Biochemist: The target is an antibiotic biosynthesis monooxygenase from Actinomycetes.

Its sequence: MLVVTRHRVPPAEAAAFVAGAQAAIDALAARPGWVDGALGRNVDDPDLWVLSTRWADVGSYRRALSAFDVKVSAVPLLSTALDEPSAYEVVLGAGGDGTSSHAPDAGSAGPGADR

The starting minibinder: SREEEAAEELARALEASGRSPSTSYDLLIAFLNPDGDLSPEREEYARRVIRESRTPREALRRLVRYAEENA

Structure prediction before any mutation:
Amino acid sequence: MLVVTRHRVPPAEAAAFVAGAQAAIDALAARPGWVDGALGRNVDDPDLWVLSTRWADVGSYRRALSAFDVKVSAVPLLSTALDEPSAYEVVLGAGGDGTSSHAPDAGSAGPGADR
Amino acid sequence: SREEEAAEELARALEASGRSPSTSYDLLIAFLNPDGDLSPEREEYARRVIRESRTPREALRRLVRYAEENA
């Protein structure tokens, strides 16, 4: 599961945006199923930023958004994103370093009969 | 309630930012089902509401009403 939001941020607001993104990442990273994430700034357009996060599956991402700490710390930042789709199913991936188990096998039984 | 207040703030923020319901689907449904798991029937209804609604507030009103009627 890959989540990508882009943000138009004036230079005068960049420090506050980075602090807000750090708080958002901290809240999200504490949730089960978090894989990794990064905040980037466009190299050619310094007002344009991207937040990229990865999750084990869409259920993990949705459960993370349901947590109140995430609603307080991350949702305000996410609501300022450009009006674009943000949630993507990973179809092809590389560079998953192999240091941990990848996403569980499809069809594994979990608590609550997750799909 | 705290959840209802947070949902209202989300609706205001998305509207102020010009966000459409379709790009905000996961944010909207997080407020309707805190456990994050939707039955296939509920998910199909939520997708239809979000596709049909012009604003995040309109979508949120319909989703909340559906959740209450099917609680």
């Amino acid at each position: 599961m890959l989540v990508v939001t882009r943000h138009r941020v004036p230079p005068a607001e960049a420090a506050a945006f980075v602090a807000g993104a750090q708080a958002a990442i901290d809240a999200l990273a504490a949730r089960p199923g978090w894989v990794d994430g990064a905040l980037g700034r466009n190299v050619d357009d310094p007002d344009l930023w991207v937040l990229s996060t990865r999750w084990a599956d869409v259920g993990s991402y949705r459960r993370a958004l349901s947590a109140f700490d995430v609603k307080v710390s991350a949702v305000p930042l996410l609501s300022t994103a450009l009006d674009e789709p943000s949630a993507y199913e990973v179809v092809l991936g590389a560079g998953g370093d192999g240091t941990s188990s990848h996403a569980p096998d499809a069809g594994s039984a979990g608590p609550g009969a997750d799909r | 309630s705290r959840e209802e207040e947070a949902a209202e703030e989300l609706a205001r923020a998305l509207e102020a930012s010009g966000r459409s319901p379709s790009t905000s689907y996961d944010l909207l449904i997080a407020f309707l089902n805190p456990d994050g798991d939707l039955s296939p029937e509920r998910e199909e209804y939520a997708r239809r509401v979000i596709r049909e609604s012009r604003t995040p507030r309109e979508a949120l009103r319909r989703l909340v009403r559906y959740a209450e009627e099917n609680a």

Where does the binder sit?

Structural biologist: Along a largely helical stretch of the target, from Tyr61 to Thr80, and the following loop around Asp83. The structures and every gain or loss in binding are computed predictions, untested by experiment.

Biochemist: What happens with binder Phe31 to Leu?

Structural biologist: Phe31, in helix 2, lies against target Lys71. The variant ranks far worse than the start, which remains the current lead. It has no reliable pose; perhaps leucine cannot replace the ring's broad face along the lysine chain.

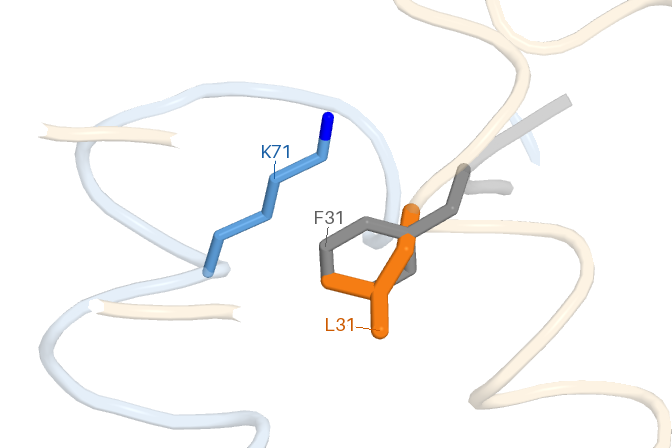
Phe31 to Leu beside target Lys71, with the old side chain gray, the new one orange and the target blue. Throughout, dashed lines are the polar contacts of just the one model drawn; the text goes by what most predictions agree on, which may be fewer bonds.

Biochemist: And Ala13 to Ser, in helix 1?

Structural biologist: Ala13 only grazes target Ser79. Predicted affinity increases greatly, making this the current lead. The new hydroxyl hydrogen-bonds to that serine, probably securing a loose contact with little added bulk.

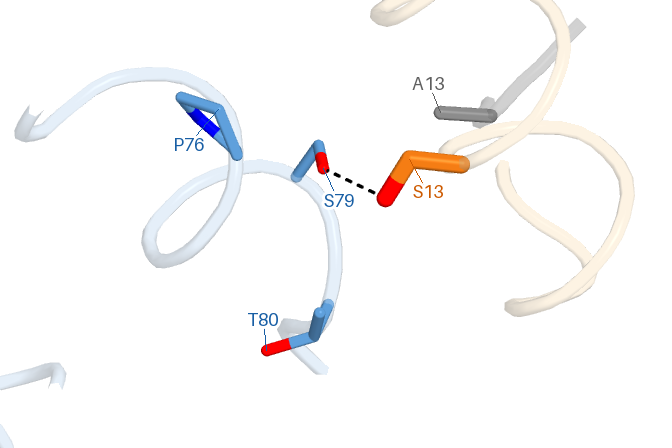
Ala13 to Ser near target Pro76, Ser79 and Thr80.

Biochemist: What about Tyr25 to Trp?

Structural biologist: Tyr25, in helix 2, rests on target Arg62. The variant scores below the current lead. Tryptophan hardly meets the arginine, which also loses its salt bridge to binder Asp26, suggesting that the larger ring unsettles this pairing.

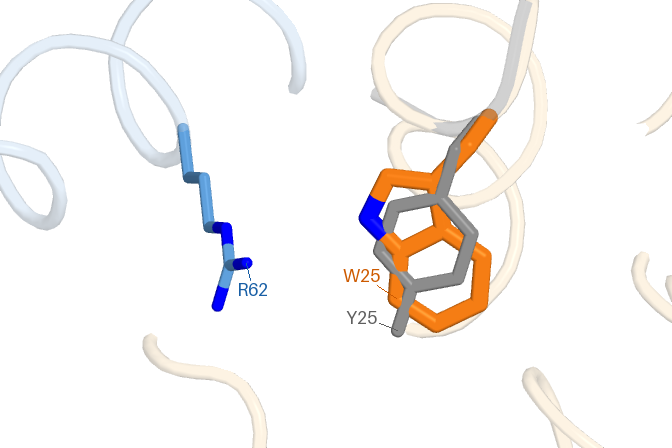
Tyr25 to Trp beside target Arg62.

Biochemist: Thr23 to Ser together with Leu28 to Ala?

Structural biologist: Both are in helix 2. Thr23 hydrogen-bonds to target Asp83 and nestles against Asp83, Glu84 and Pro85; Leu28 makes no consistent target contact. Predicted binding is sharply reduced, and the binder's placement becomes uncertain. Lost packing at the interface or within the binder could be responsible.

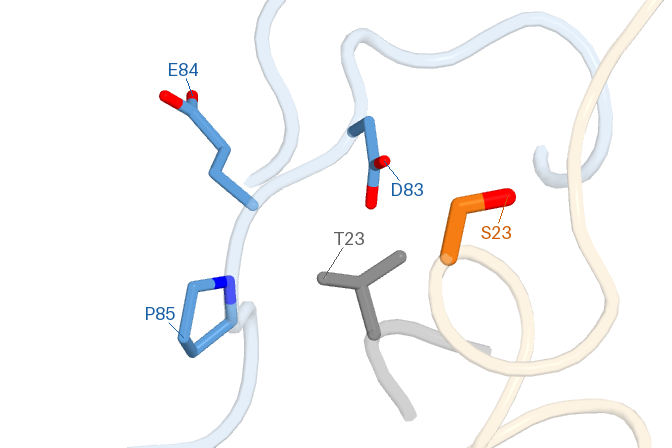
Thr23 to Ser near target Asp83, Glu84 and Pro85.

Biochemist: How about Leu27 to Asp with Pro34 to Gly?

Structural biologist: Leu27, in helix 2, sits among target Leu65, Val75, Leu78 and Ser79, while loop residue Pro34 brushes target Ser66. This pair ranks far worse, with no dependable pose. Burying a charge in a greasy patch is probably costly, though glycine may also loosen the loop.

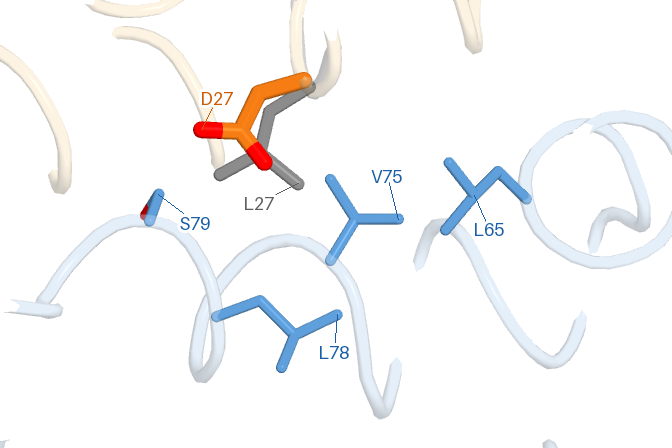
Leu27 to Asp among target Leu65, Val75, Leu78 and Ser79.

Biochemist: And Ser13 to Ala with Thr23 to Ser?

Structural biologist: Ser13 hydrogen-bonds to target Ser79, and Thr23 to target Asp83. Predicted affinity decreases steeply. Ala13 loses its bond; Ser23 keeps its own but loses the packing, and binder Ser20 releases target Asp83. Both substitutions may contribute.

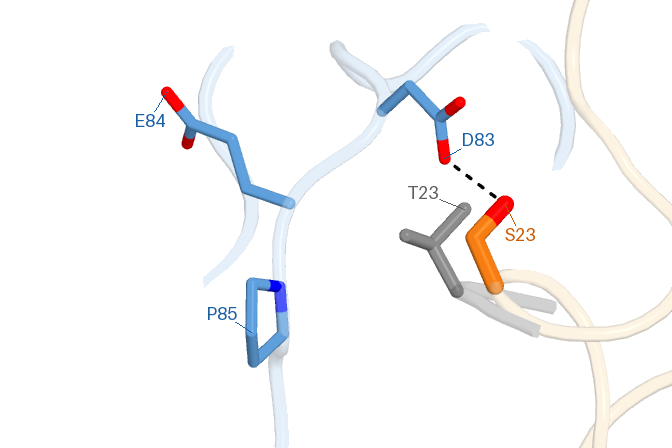
Thr23 to Ser facing target Asp83, Glu84 and Pro85.

Biochemist: What does Leu27 to Ile do?

Structural biologist: Leu27 occupies the hydrophobic patch around target Leu65, Val75 and Leu78. The substitution is predicted to diminish binding. Isoleucine keeps the same partners, and binder Arg19 gains contact with target Leu82, so the contacts don't explain the loss. Branching nearer the backbone may fit less comfortably.

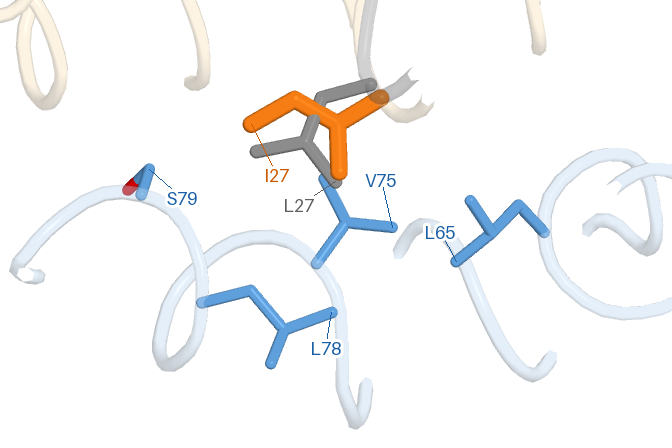
Leu27 to Ile among target Leu65, Val75, Leu78 and Ser79.

Biochemist: And Thr23 to Ala?

Structural biologist: Thr23 offers the target's Asp83 loop both a hydrogen bond and packing. The variant scores far below the current lead. Alanine touches only target Asp83, and binder Arg19 loses its bond to the target's Ser79 backbone and its packing against Asp83. Removing both hydroxyl and methyl probably loosens this region.

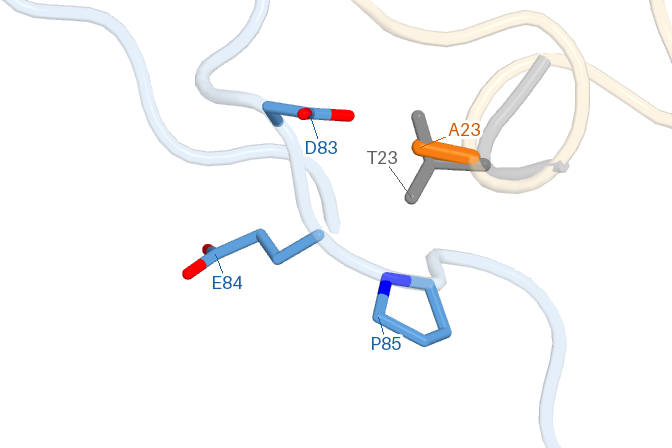
Thr23 to Ala near target Asp83, Glu84 and Pro85.

Biochemist: Ala6 to Leu plus Phe31 to Tyr?

Structural biologist: Ala6, in helix 1, just reaches target Phe68, and Phe31 leans on target Lys71. Predicted binding is essentially unchanged, so neither is kept. Leu6 meets target Phe68 and Val72, while Tyr31 preserves the lysine contact. Both may be tolerated, or their effects may cancel.

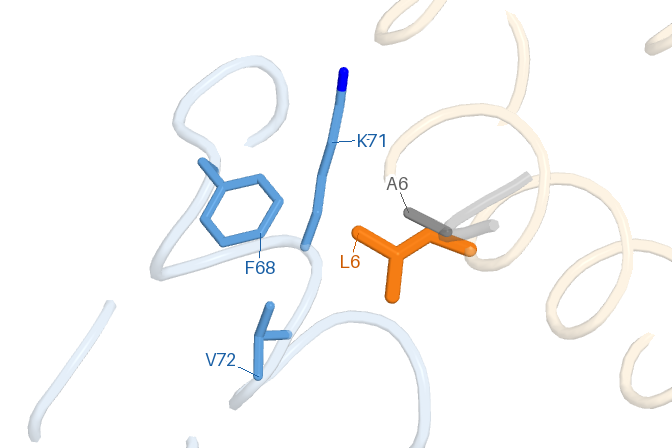
Ala6 to Leu near target Phe68, Lys71 and Val72.

Biochemist: What about Thr23 to Ser alone?

Structural biologist: Thr23 lies against target Asp83, Glu84 and Pro85. This variant ranks worse. Serine retains the hydrogen bond and packing with Asp83 but loses the other two residues, suggesting that threonine's methyl matters in its own right.

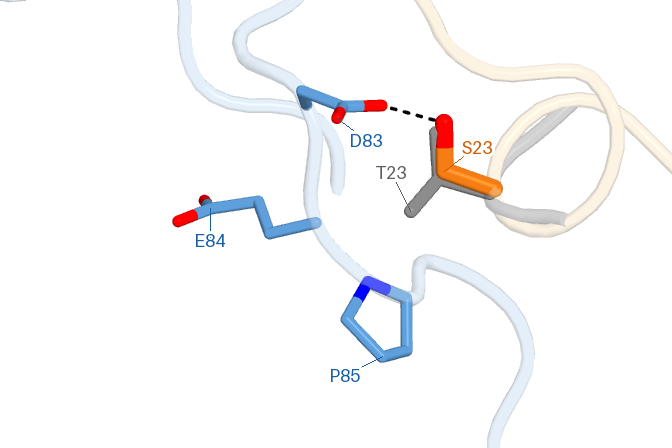
Thr23 to Ser beside target Asp83, Glu84 and Pro85.

Biochemist: Arg19 to Leu with Ser20 to Arg, in the binder's first loop?

Structural biologist: Arg19 forms a salt bridge with target Asp83 and hydrogen-bonds to the target backbone at Leu78, Ser79 and Leu82. Ser20 bonds to that aspartate through both backbone and side chain. Predicted affinity decreases greatly, and no convincing pose emerges. Leucine cannot supply arginine's polar contacts and Arg20 may crowd the loop, but their effects cannot be separated.

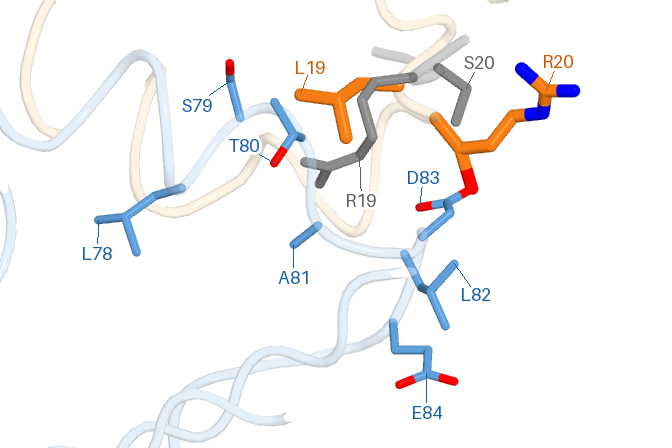
Arg19 to Leu and Ser20 to Arg along target Leu78 through Glu84.

Biochemist: And Arg2 to Val with Ser20 to Phe?

Structural biologist: Arg2, in helix 1, rests against target Phe68, and Ser20 holds target Asp83. The pair scores far below the current lead and cannot be placed reliably. A bulky ring replacing the hydroxyl is a plausible cause, as is valine's shorter reach.

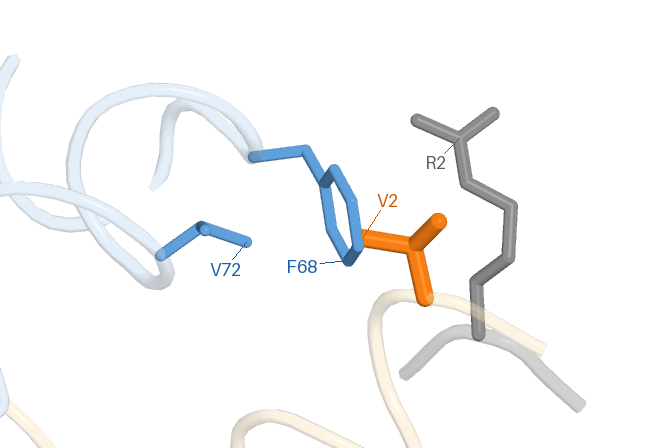
Arg2 to Val near target Phe68 and Val72, with the variant overlaid on the earlier design's pose.

Biochemist: How do Glu3 to Gln and Ser17 to Thr fare?

Structural biologist: In helix 1, Glu3 makes a salt bridge with target Lys71, and Ser17 touches target Thr80. Predicted binding is strongly reduced. Gln3 makes a hydrogen bond in place of the bridge. Thr17 still touches Thr80 and bonds to the target's Ser79 backbone, which binder Arg19 releases. The lost charge or the rearranged bonding could be responsible.

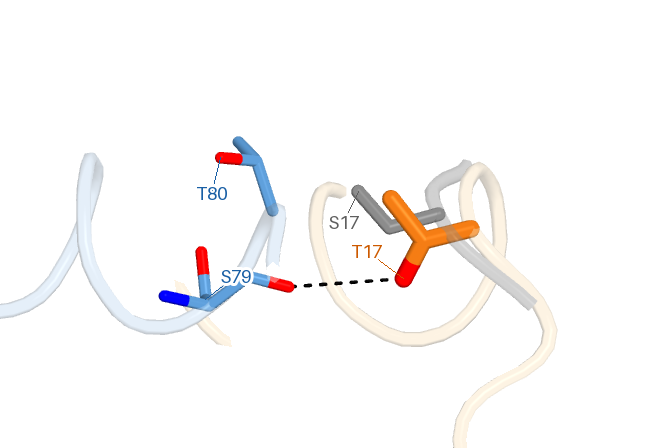
Ser17 to Thr beside target Ser79 and Thr80.

Biochemist: Pro21 to Leu with Arg42 to Glu?

Structural biologist: Pro21 begins helix 2 and Arg42 lies in helix 3; neither consistently touches the target. Predicted binding is improved, and both substitutions join Ser13 in the current lead. The new residues also lack steady target contacts, so the effect is presumably indirect, perhaps through the binder's shape. Binder Ser13 and Ser17 gain bonds to the target backbone at Pro76 and Ser79, respectively. Binder Arg19 settles against target Ser79, giving up its Ala81 contact and its backbone bonds to Leu78 and Ser79.

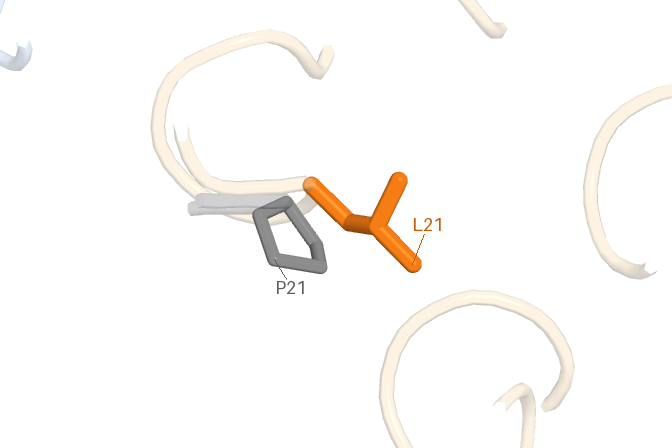
Pro21 to Leu, with no target residue close enough to draw.

Biochemist: What about Ala30 to Ile?

Structural biologist: Ala30, in helix 2, touches target Leu65, and its backbone hydrogen-bonds to target Lys71. The variant ranks far worse. Isoleucine contacts target Arg62, Leu65, Ser66 and Lys71, but binder Asp37 loses its salt bridge with target Arg63, and the backbone bond to target Ser66 shifts from binder Asn33 to Pro34. The extra bulk probably displaces the adjoining binder loop.

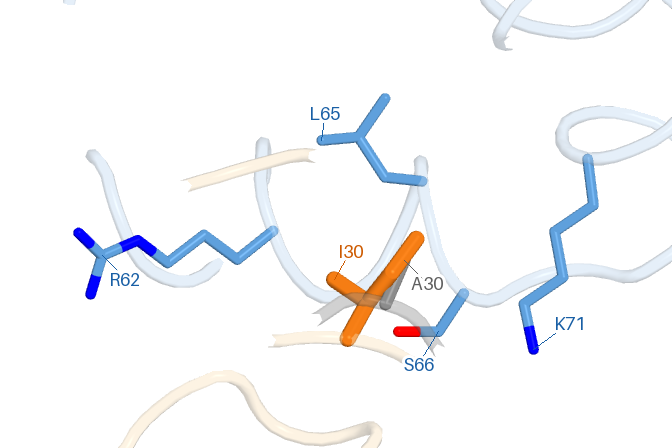
Ala30 to Ile among target Arg62, Leu65, Ser66 and Lys71.

Biochemist: And Leu14 to Tyr?

Structural biologist: Leu14, in helix 1, lies against target Ser79. The substitution is predicted to diminish binding greatly. Tyrosine keeps that contact, but binder Ser17 leaves target Thr80, and binder Arg19 loses its packing with target Ser79 and its bond to the Leu82 backbone. The ring may push these neighbors out of position.

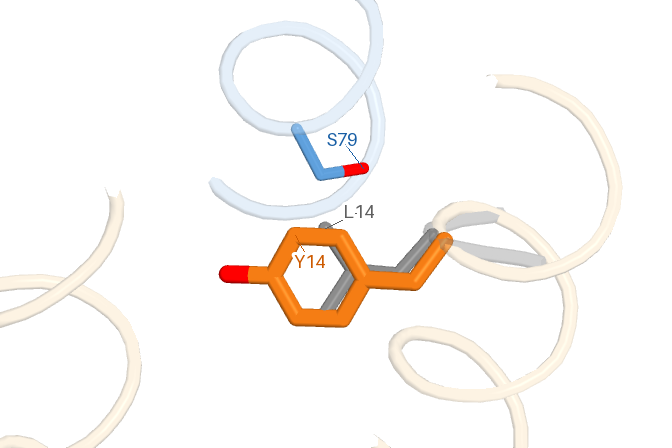
Leu14 to Tyr beside target Ser79.

Biochemist: Thr23 to Tyr with Asp26 to Arg?

Structural biologist: Thr23 bonds to target Asp83 and touches Glu84. Asp26, also in helix 2, rests on target Tyr61 and pairs with Arg62. Predicted affinity decreases sharply, leaving no trustworthy pose. Tyrosine may be too large, and the new arginine may repel target Arg62; neither effect is isolated.

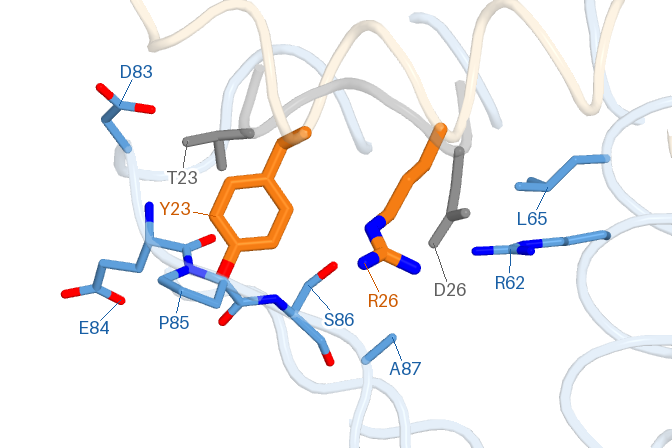
Thr23 to Tyr and Asp26 to Arg, overlaid on the earlier design's pose, near target Arg62, Leu65 and Asp83 through Ala87.

Biochemist: Which design is best overall?

Structural biologist: The one carrying Ala13 to Ser, Pro21 to Leu and Arg42 to Glu. It scores far above the start, with a confidently predicted interface.

Its sequence: SREEEAAEELARSLEASGRSLSTSYDLLIAFLNPDGDLSPEEEEYARRVIRESRTPREALRRLVRYAEENA

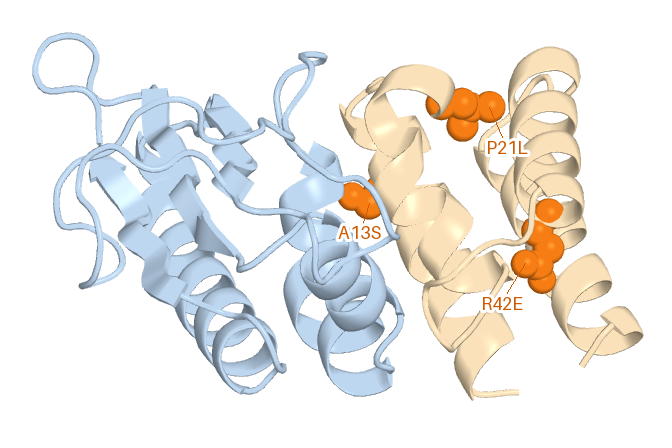
The final complex, with the target pale blue, the binder pale orange and side chains that differ from the start as orange spheres.

Biochemist: So what does this target want from a binder?

Structural biologist: The predictions favor serine at binder position 13, bonding to target Ser79, and threonine at 23, offering hydroxyl and methyl to the target's Asp83 loop. They prefer leucine at 27 in the hydrophobic patch, and apparently an aromatic ring at 31 against target Lys71. Leu21 and Glu42 are favored as a pair.

They also support keeping binder Arg19 and Ser20 by target Asp83, and acidic binder residues at 3 and 26 opposite target Lys71 and Arg62, although that evidence comes from paired substitutions. They disfavor replacing binder Leu14, Tyr25 or Ala30 with the larger side chains tried, each of which costs polar contacts nearby.